Q: The target is a glutaredoxin domain-containing protein from Pseudomonadota: MRKIFYLFALVLLFAGGCDARKENAPALADDKIYFFYYNECPYCHDAMDYMNAEYPRLKVTMVNIHNPGGYELLLKCAEKFKLGRNVGTPLFCMGDRYLMGWSEESPRQFDEYVRPYLQ

The starting design is a 79-residue minibinder: PPADFSEEELARFRARVSPEDWEHYEELRGQSLADALQFLRAILIEAGFPRREVYEQFEARLAALGNGPKFFFVLAPPQ

Folding the sequences together gives this model.
């Protein structure tokens, strides 16, 4: 009798908590590289060109922010790194690091940040 | 063109964008003119300024500022 009550009470508590925290949006996986872009973003294409040329076998989760769920996943990255309103594309999210924007110096940072993922 | 817009140009822009976005532009301008210009570009496109003209004016000004990372701000969707 007491063993059955504890099991039912525990199940009810977890079920109630799960219902109160309904999360339908995807979550960022810490072991994946995410790349946020949209098709008309020229700086995004510059980043893609470098990445595809120098790291053709790198596994990257490509997220178009104009697709369903893409914008919401971008916001999870922005929240993780406390970017607030200061988020833009291209954006790489890589575990505990991020790389936002692209310029002549960006390949050096990208090379450093992807190193843990190359094996 | 000069790296920053004239006061007359800025007044025209301010009239077309939300006060909240203008306040954020000014906050960024106190930190980095490059970041401020990249934010202003995004909110002007949202406000309906012609995309080609906006890109041309802003790319020249950003190039005058140097080699910092380039990006397009992602604005919140309309409510």

Where do they meet?

A: Mostly along one binder loop. Its K70, F72 and V74 form backbone-to-backbone hydrogen bonds with target W102, T89 and V87, while its side chains rest against the surrounding surface. From the binder's helices, D21 and H24 reach target R85 and N86, and R41 and E59 hydrogen-bond to target Y43. All structures and binding effects here are computed, not measured.

Q: The first round puts F72G into the binder. Is it worth it?

A: Probably not; binding is predicted to fall sharply. Binder F72 lies against target P42 and Y43 while its backbone pairs with T89. With glycine, no reliable bound arrangement emerges, perhaps because the loop becomes too flexible to hold that pairing. The start remains the baseline.

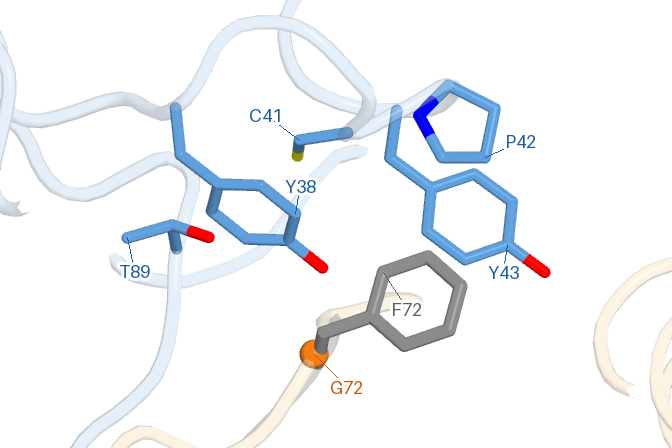
Binder edit F72G, with the old side chain in gray, the new in orange, and target Y38, C41, P42, Y43 and T89 in blue. These views use one predicted model apiece and draw its polar contacts as dashes; the text follows the consensus of the predictions, so the two can differ.

Q: Could Q38L with K70V cost the binder some grip?

A: Yes, the predicted grip loosens greatly. Binder Q38, in helix 3, has no lasting target contact, whereas K70 leans on target Y43. The variant cannot be placed with confidence. Valine may be too short to cover that ring, but neither edit is isolated.

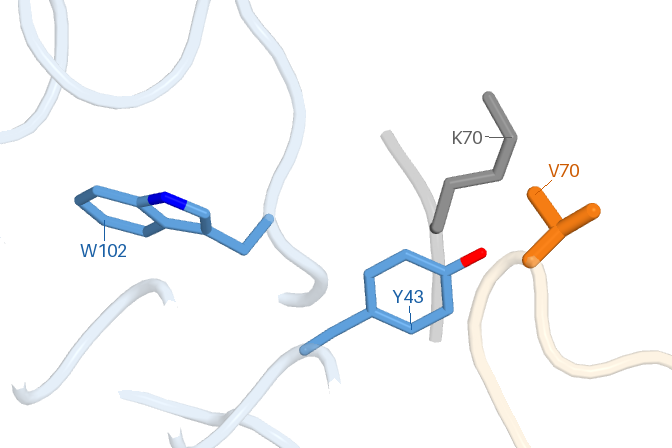
Binder edit K70V beside target Y43 and W102.

Q: Tell me what H24R with K70Y does to affinity.

A: It lowers predicted affinity steeply. Binder H24, in helix 2, sits against target R85 and hydrogen-bonds to N86. Arginine could bring charge repulsion there, and tyrosine could crowd target Y43, but the variant's placement is too uncertain to tell.

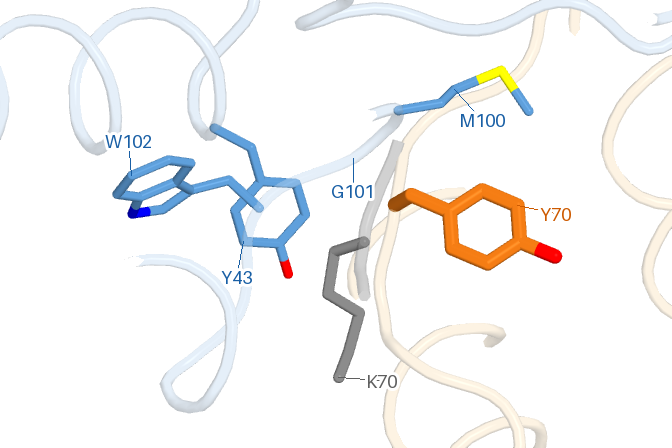
Binder edit K70Y with target Y43, M100, G101 and W102.

Q: Does the variant with N67Y and F71I outperform the baseline?

A: No, it is predicted to underperform badly. In the binder loop, N67 makes a backbone hydrogen bond with target S103, and F71 covers target G88, M100 and G101. A flat ring plausibly suits those glycines better than branched isoleucine, though there is no dependable complex to inspect.

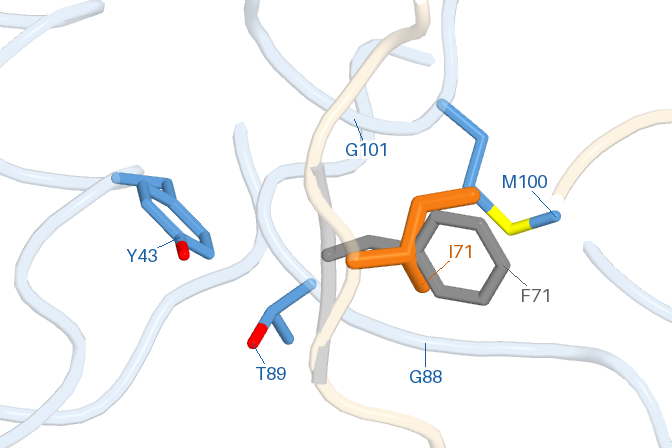
Binder edit F71I near target G88, M100 and G101.

Q: How would binding shift if the binder took on D35M?

A: It is predicted to strengthen greatly. Binder D35, in helix 3, makes no consistent contact, while methionine settles against target N86. The longer, uncharged side chain probably adds packing that aspartate cannot supply. D35M enters the baseline.

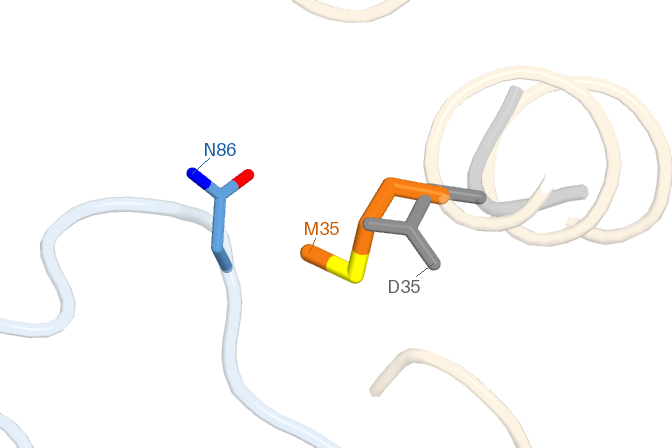
Binder edit D35M beside target N86.

Q: Does a variant with K70Q and F71W hold on more tightly?

A: Seemingly not; its modelled grip is far looser, and it finds no clear position on the target. The edits alter neighbours that lie against target Y43 and the patch around M100. Tryptophan may be too large for that patch, or glutamine may replace lysine poorly.

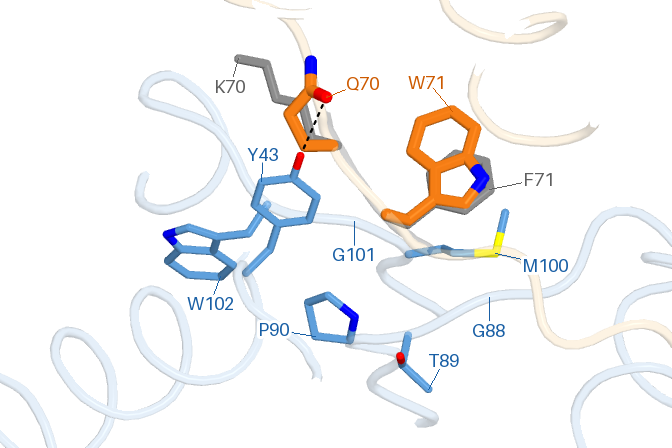
Binder edits F71W and K70Q among target Y43, G88, M100, G101 and W102.

Q: What about K70M with V74A? Worth it?

A: Probably not; a drop in binding is predicted. Binder M70 preserves lysine's contacts with target Y43 and W102. Binder A74 keeps the backbone bond to target V87 but loses valine's packing against target I65, Y71, L74 and G88. Underfilling this hydrophobic pocket is the likelier cause, despite new contacts from binder F72 to target Y38 and binder A76 to target Y71.

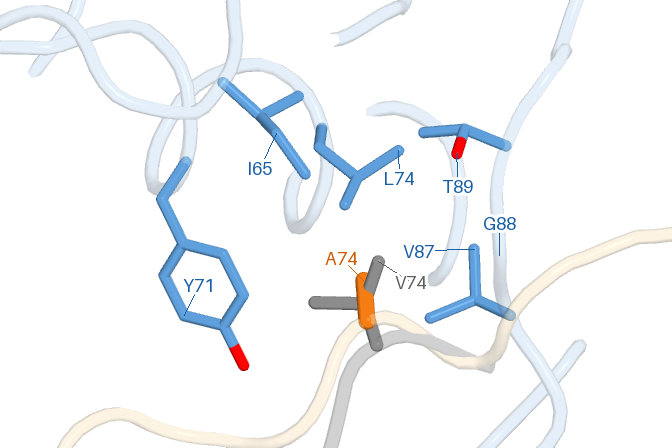
Binder edit V74A with target I65, Y71, L74, V87 and G88.

Q: Could P69Y with V74Y loosen the binder's hold?

A: Yes, a much looser hold is expected. Binder P69 rests on target G101, and binder V74 occupies the hydrophobic pocket. The variant has no trustworthy placement. Tyrosine may overfill the pocket, and losing proline may relax the loop.

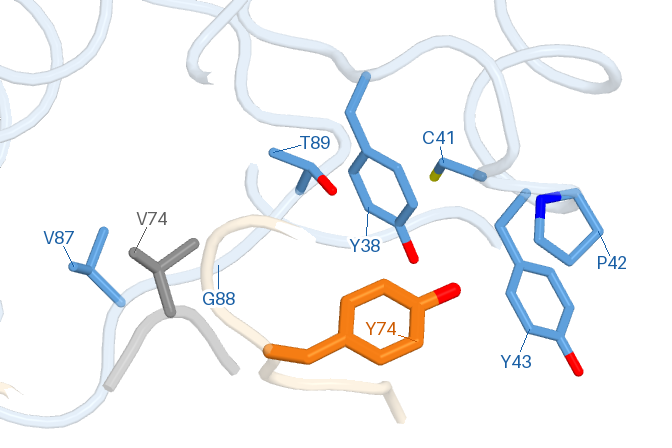
Binder edit V74Y with target Y38, P42, Y43, V87 and T89.

Q: What do H24F and N67G do to affinity?

A: They lower it considerably, by prediction. Binder F24 still lies against target R85 but lacks histidine's ring nitrogens and loses the hydrogen bond to N86. Binder G67 gives up the bond to target S103. Either loss could contribute.

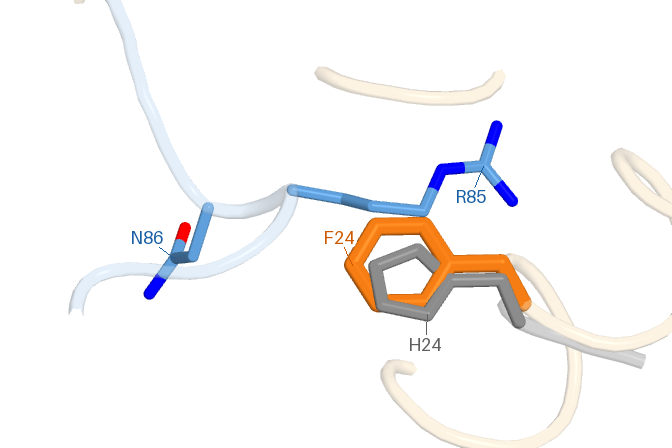
Binder edit H24F beside target R85 and N86.

Q: Does F73Y outperform the baseline at binding?

A: No, it is computed to underperform. This binder loop residue still contacts target N86 and now hydrogen-bonds to it, but binder H24 loses its own bond to N86. The hydroxyl seems to displace an existing partner.

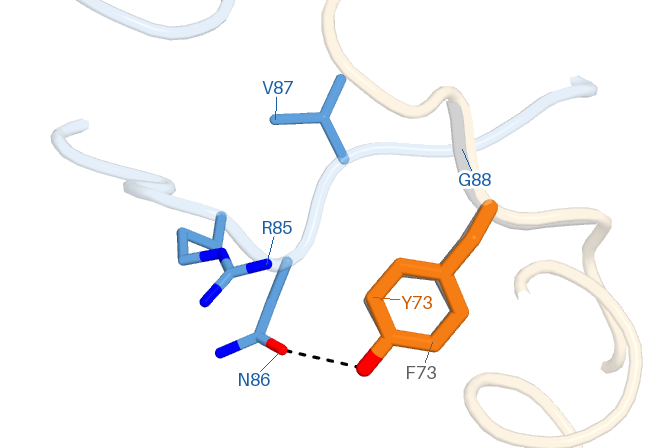
Binder edit F73Y with target R85, N86, V87 and G88.

Q: How would binding shift with R41W and K70W?

A: It is expected to weaken severely. Binder R41, in helix 3, hydrogen-bonds to target Y43, the same residue K70 lies against. Two bulky rings may not fit around it, although the bound structure is too uncertain to show this.

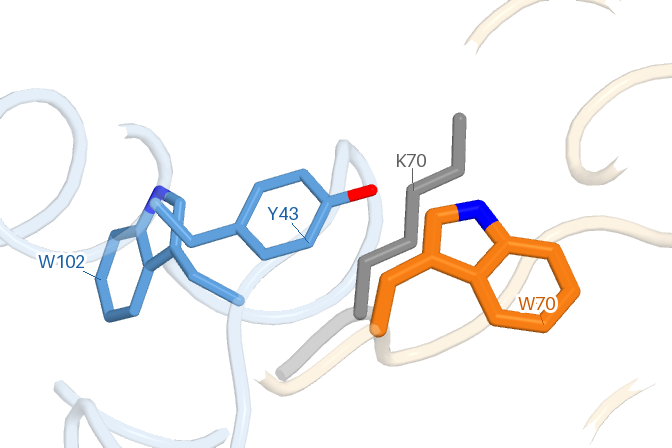
Binder edit K70W next to target Y43 and W102.

Q: Does the binder hold on more tightly with E59F and G68L?

A: Seemingly not; the predicted grip loosens drastically, leaving no well-defined complex. Binder E59, in helix 4, hydrogen-bonds to target Y43, which a phenylalanine side chain cannot do. Binder G68 only grazes target S103 from the loop, and leucine's share in the loss is unknown.

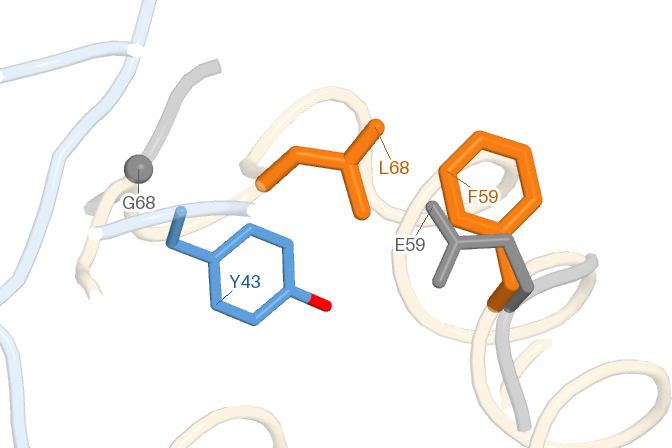
Binder edits E59F and G68L with target Y43, the variant overlaid on the earlier design's pose.

Q: The next round pairs F39E with K70L. Worth making?

A: Probably not; predicted binding falls a long way. Binder F39, in helix 3, brushes target R85, so glutamate might offer a salt bridge, but no credible arrangement appears. Lost aromatic packing or leucine's fit against target Y43 could be responsible.

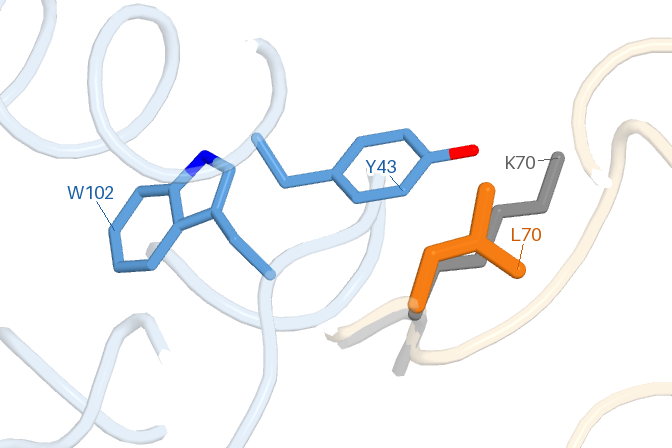
Binder edit K70L near target Y43 and W102.

Q: Could R41K with F71M cost some grip?

A: Yes, a great deal of it in the prediction. Binder K41 still bonds to target Y43, and M71 still covers target G88, M100 and G101. Binder M35 loses target N86, while binder Y55 and V74 gain packing against target P42 and V87, respectively. These shifts don't readily explain so large a drop.

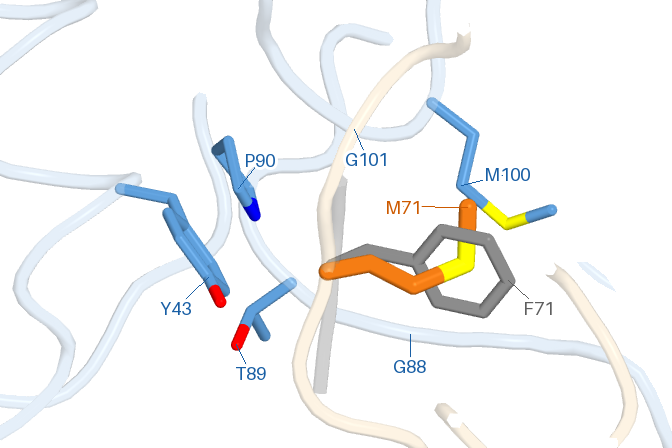
Binder edit F71M among target G88, P90, M100 and G101.

Q: Tell me what E56R with F58V does to affinity.

A: It raises predicted affinity, and both edits join the baseline. They sit in binder helix 4 and make no lasting target contact before or after, so contacts don't explain the gain.

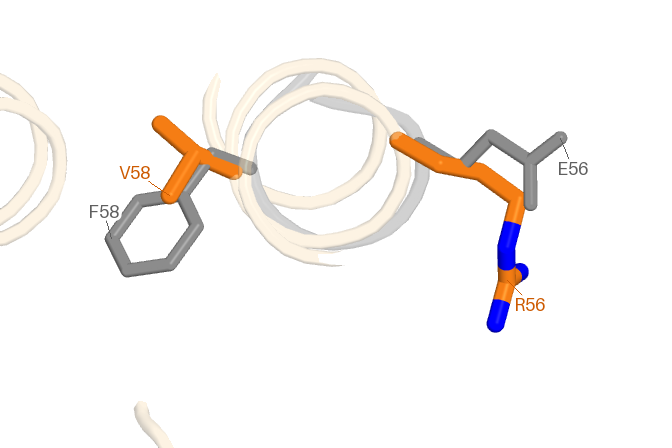
Binder edits E56R and F58V, with no target residue near enough to draw.

Q: Does the variant with G68V and A76R outperform that baseline?

A: Yes, it is predicted to bind better, and both loop edits carry forward. Binder V68 skims target W102 as well as S103, and R76, like alanine, only brushes target Y71. Binder P78 gains packing against target H66 and Y71, while binder N67 loses its bond to target S103. The loop may be settling differently, with neither edit separately creditable.

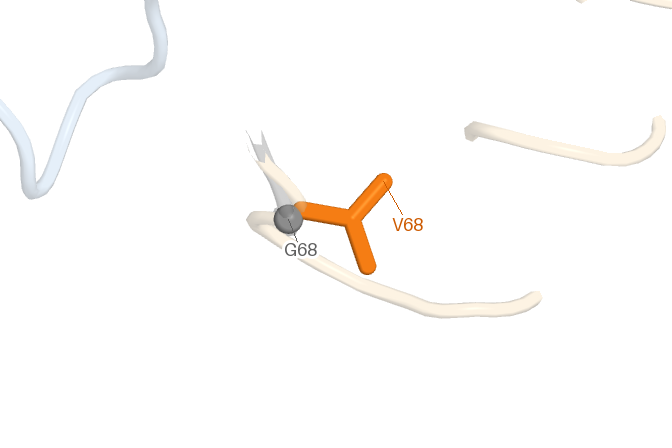
Binder edit G68V, with no target residue close enough to show.

Q: How would binding shift with D21E and K70G?

A: It is predicted to weaken sharply, with no convincing bound structure. Binder D21, in helix 2, forms a salt bridge with target R85. Glutamate's extra length may misalign it, while glycine removes the side chain covering target Y43 and may slacken the loop.

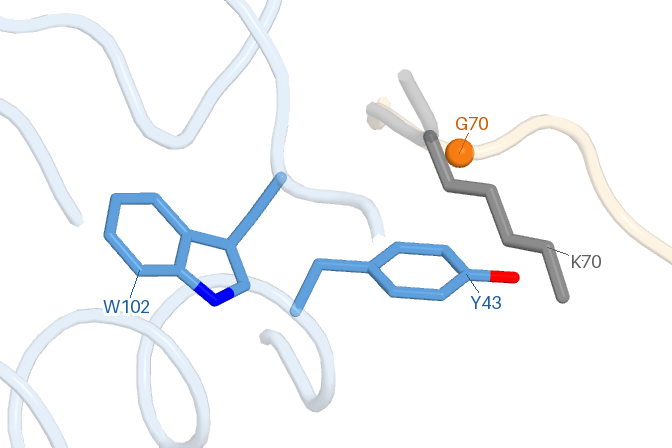
Binder edit K70G beside target Y43 and W102.

Q: Does a variant with H24Y and L28E hold on more tightly?

A: Seemingly not; its computed grip loosens. In binder helix 2, Y24 retains histidine's contacts with target R85 and N86, and position 28 still only grazes N86. Binder R76 now comes close to target R85, so repulsion between positive charges may contribute.

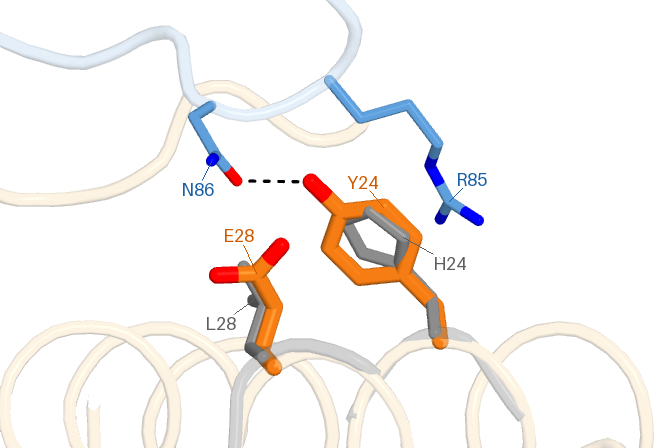
Binder edits H24Y and L28E with target R85 and N86.

Q: Is R52E with F72N worth it?

A: Not for binding; little change is expected, and the baseline stays. Binder position 52, in helix 4, has no regular contact either way. Binder N72 loses the ring's packing against target C41, P42 and Y43 but keeps the backbone bond to T89, and binder R76 approaches the like-charged target R85. Set beside F72G, this suggests the backbone pairing matters more than the ring, though R52E or the edits already adopted could be compensating.

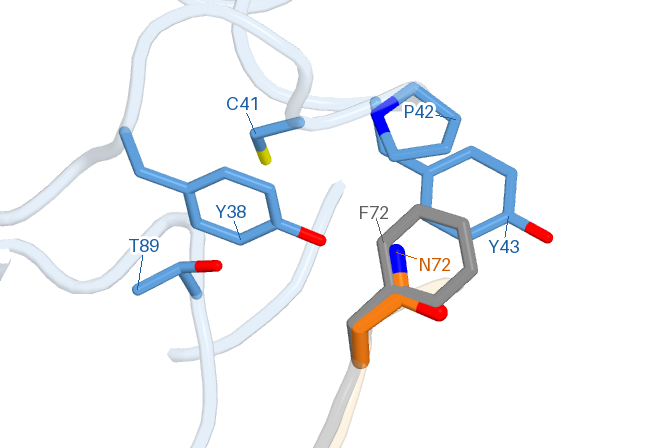
Binder edit F72N with target Y38, C41, P42, Y43 and T89.

Q: Which design ranks best overall?

A: The one carrying D35M, E56R, F58V, G68V and A76R, which has a confidently modelled interface and is predicted to bind far better than the start: PPADFSEEELARFRARVSPEDWEHYEELRGQSLAMALQFLRAILIEAGFPRREVYRQVEARLAALGNVPKFFFVLRPPQ

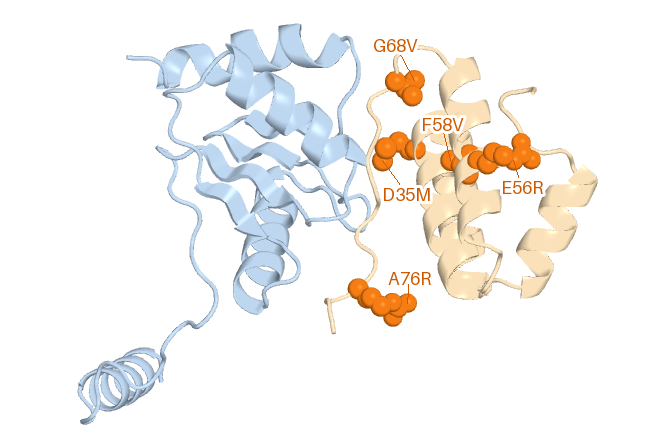
The whole final complex, with the target pale blue, the binder pale orange and side chains that differ from the start as orange spheres.

Q: What does this target want from a binder?

A: The predictions favor a loop whose backbone pairs with target W102, T89 and V87 through binder positions 70, 72 and 74. They favor phenylalanine at binder 71, over target G88, M100 and G101, and a compact valine at binder 74 in the hydrophobic pocket. Target Y43 seems best served by hydrogen bonds from binder R41 and E59 and a long, unbranched chain at 70, although that position never changes alone.

Around target R85 and N86, they favor the binder's acidic D21, hydrogen-bonding H24, and nonpolar F39, F73 and M35, with D35M the only gain traced to a single edit. E56R with F58V, and G68V with A76R, are supported only as pairs.

They disfavor glycine at binder 72 and a competing hydroxyl at 73. Less certainly, since the edits come paired, they argue against shrinking or enlarging binder V74, replacing F71, or crowding target Y43 with bulky rings.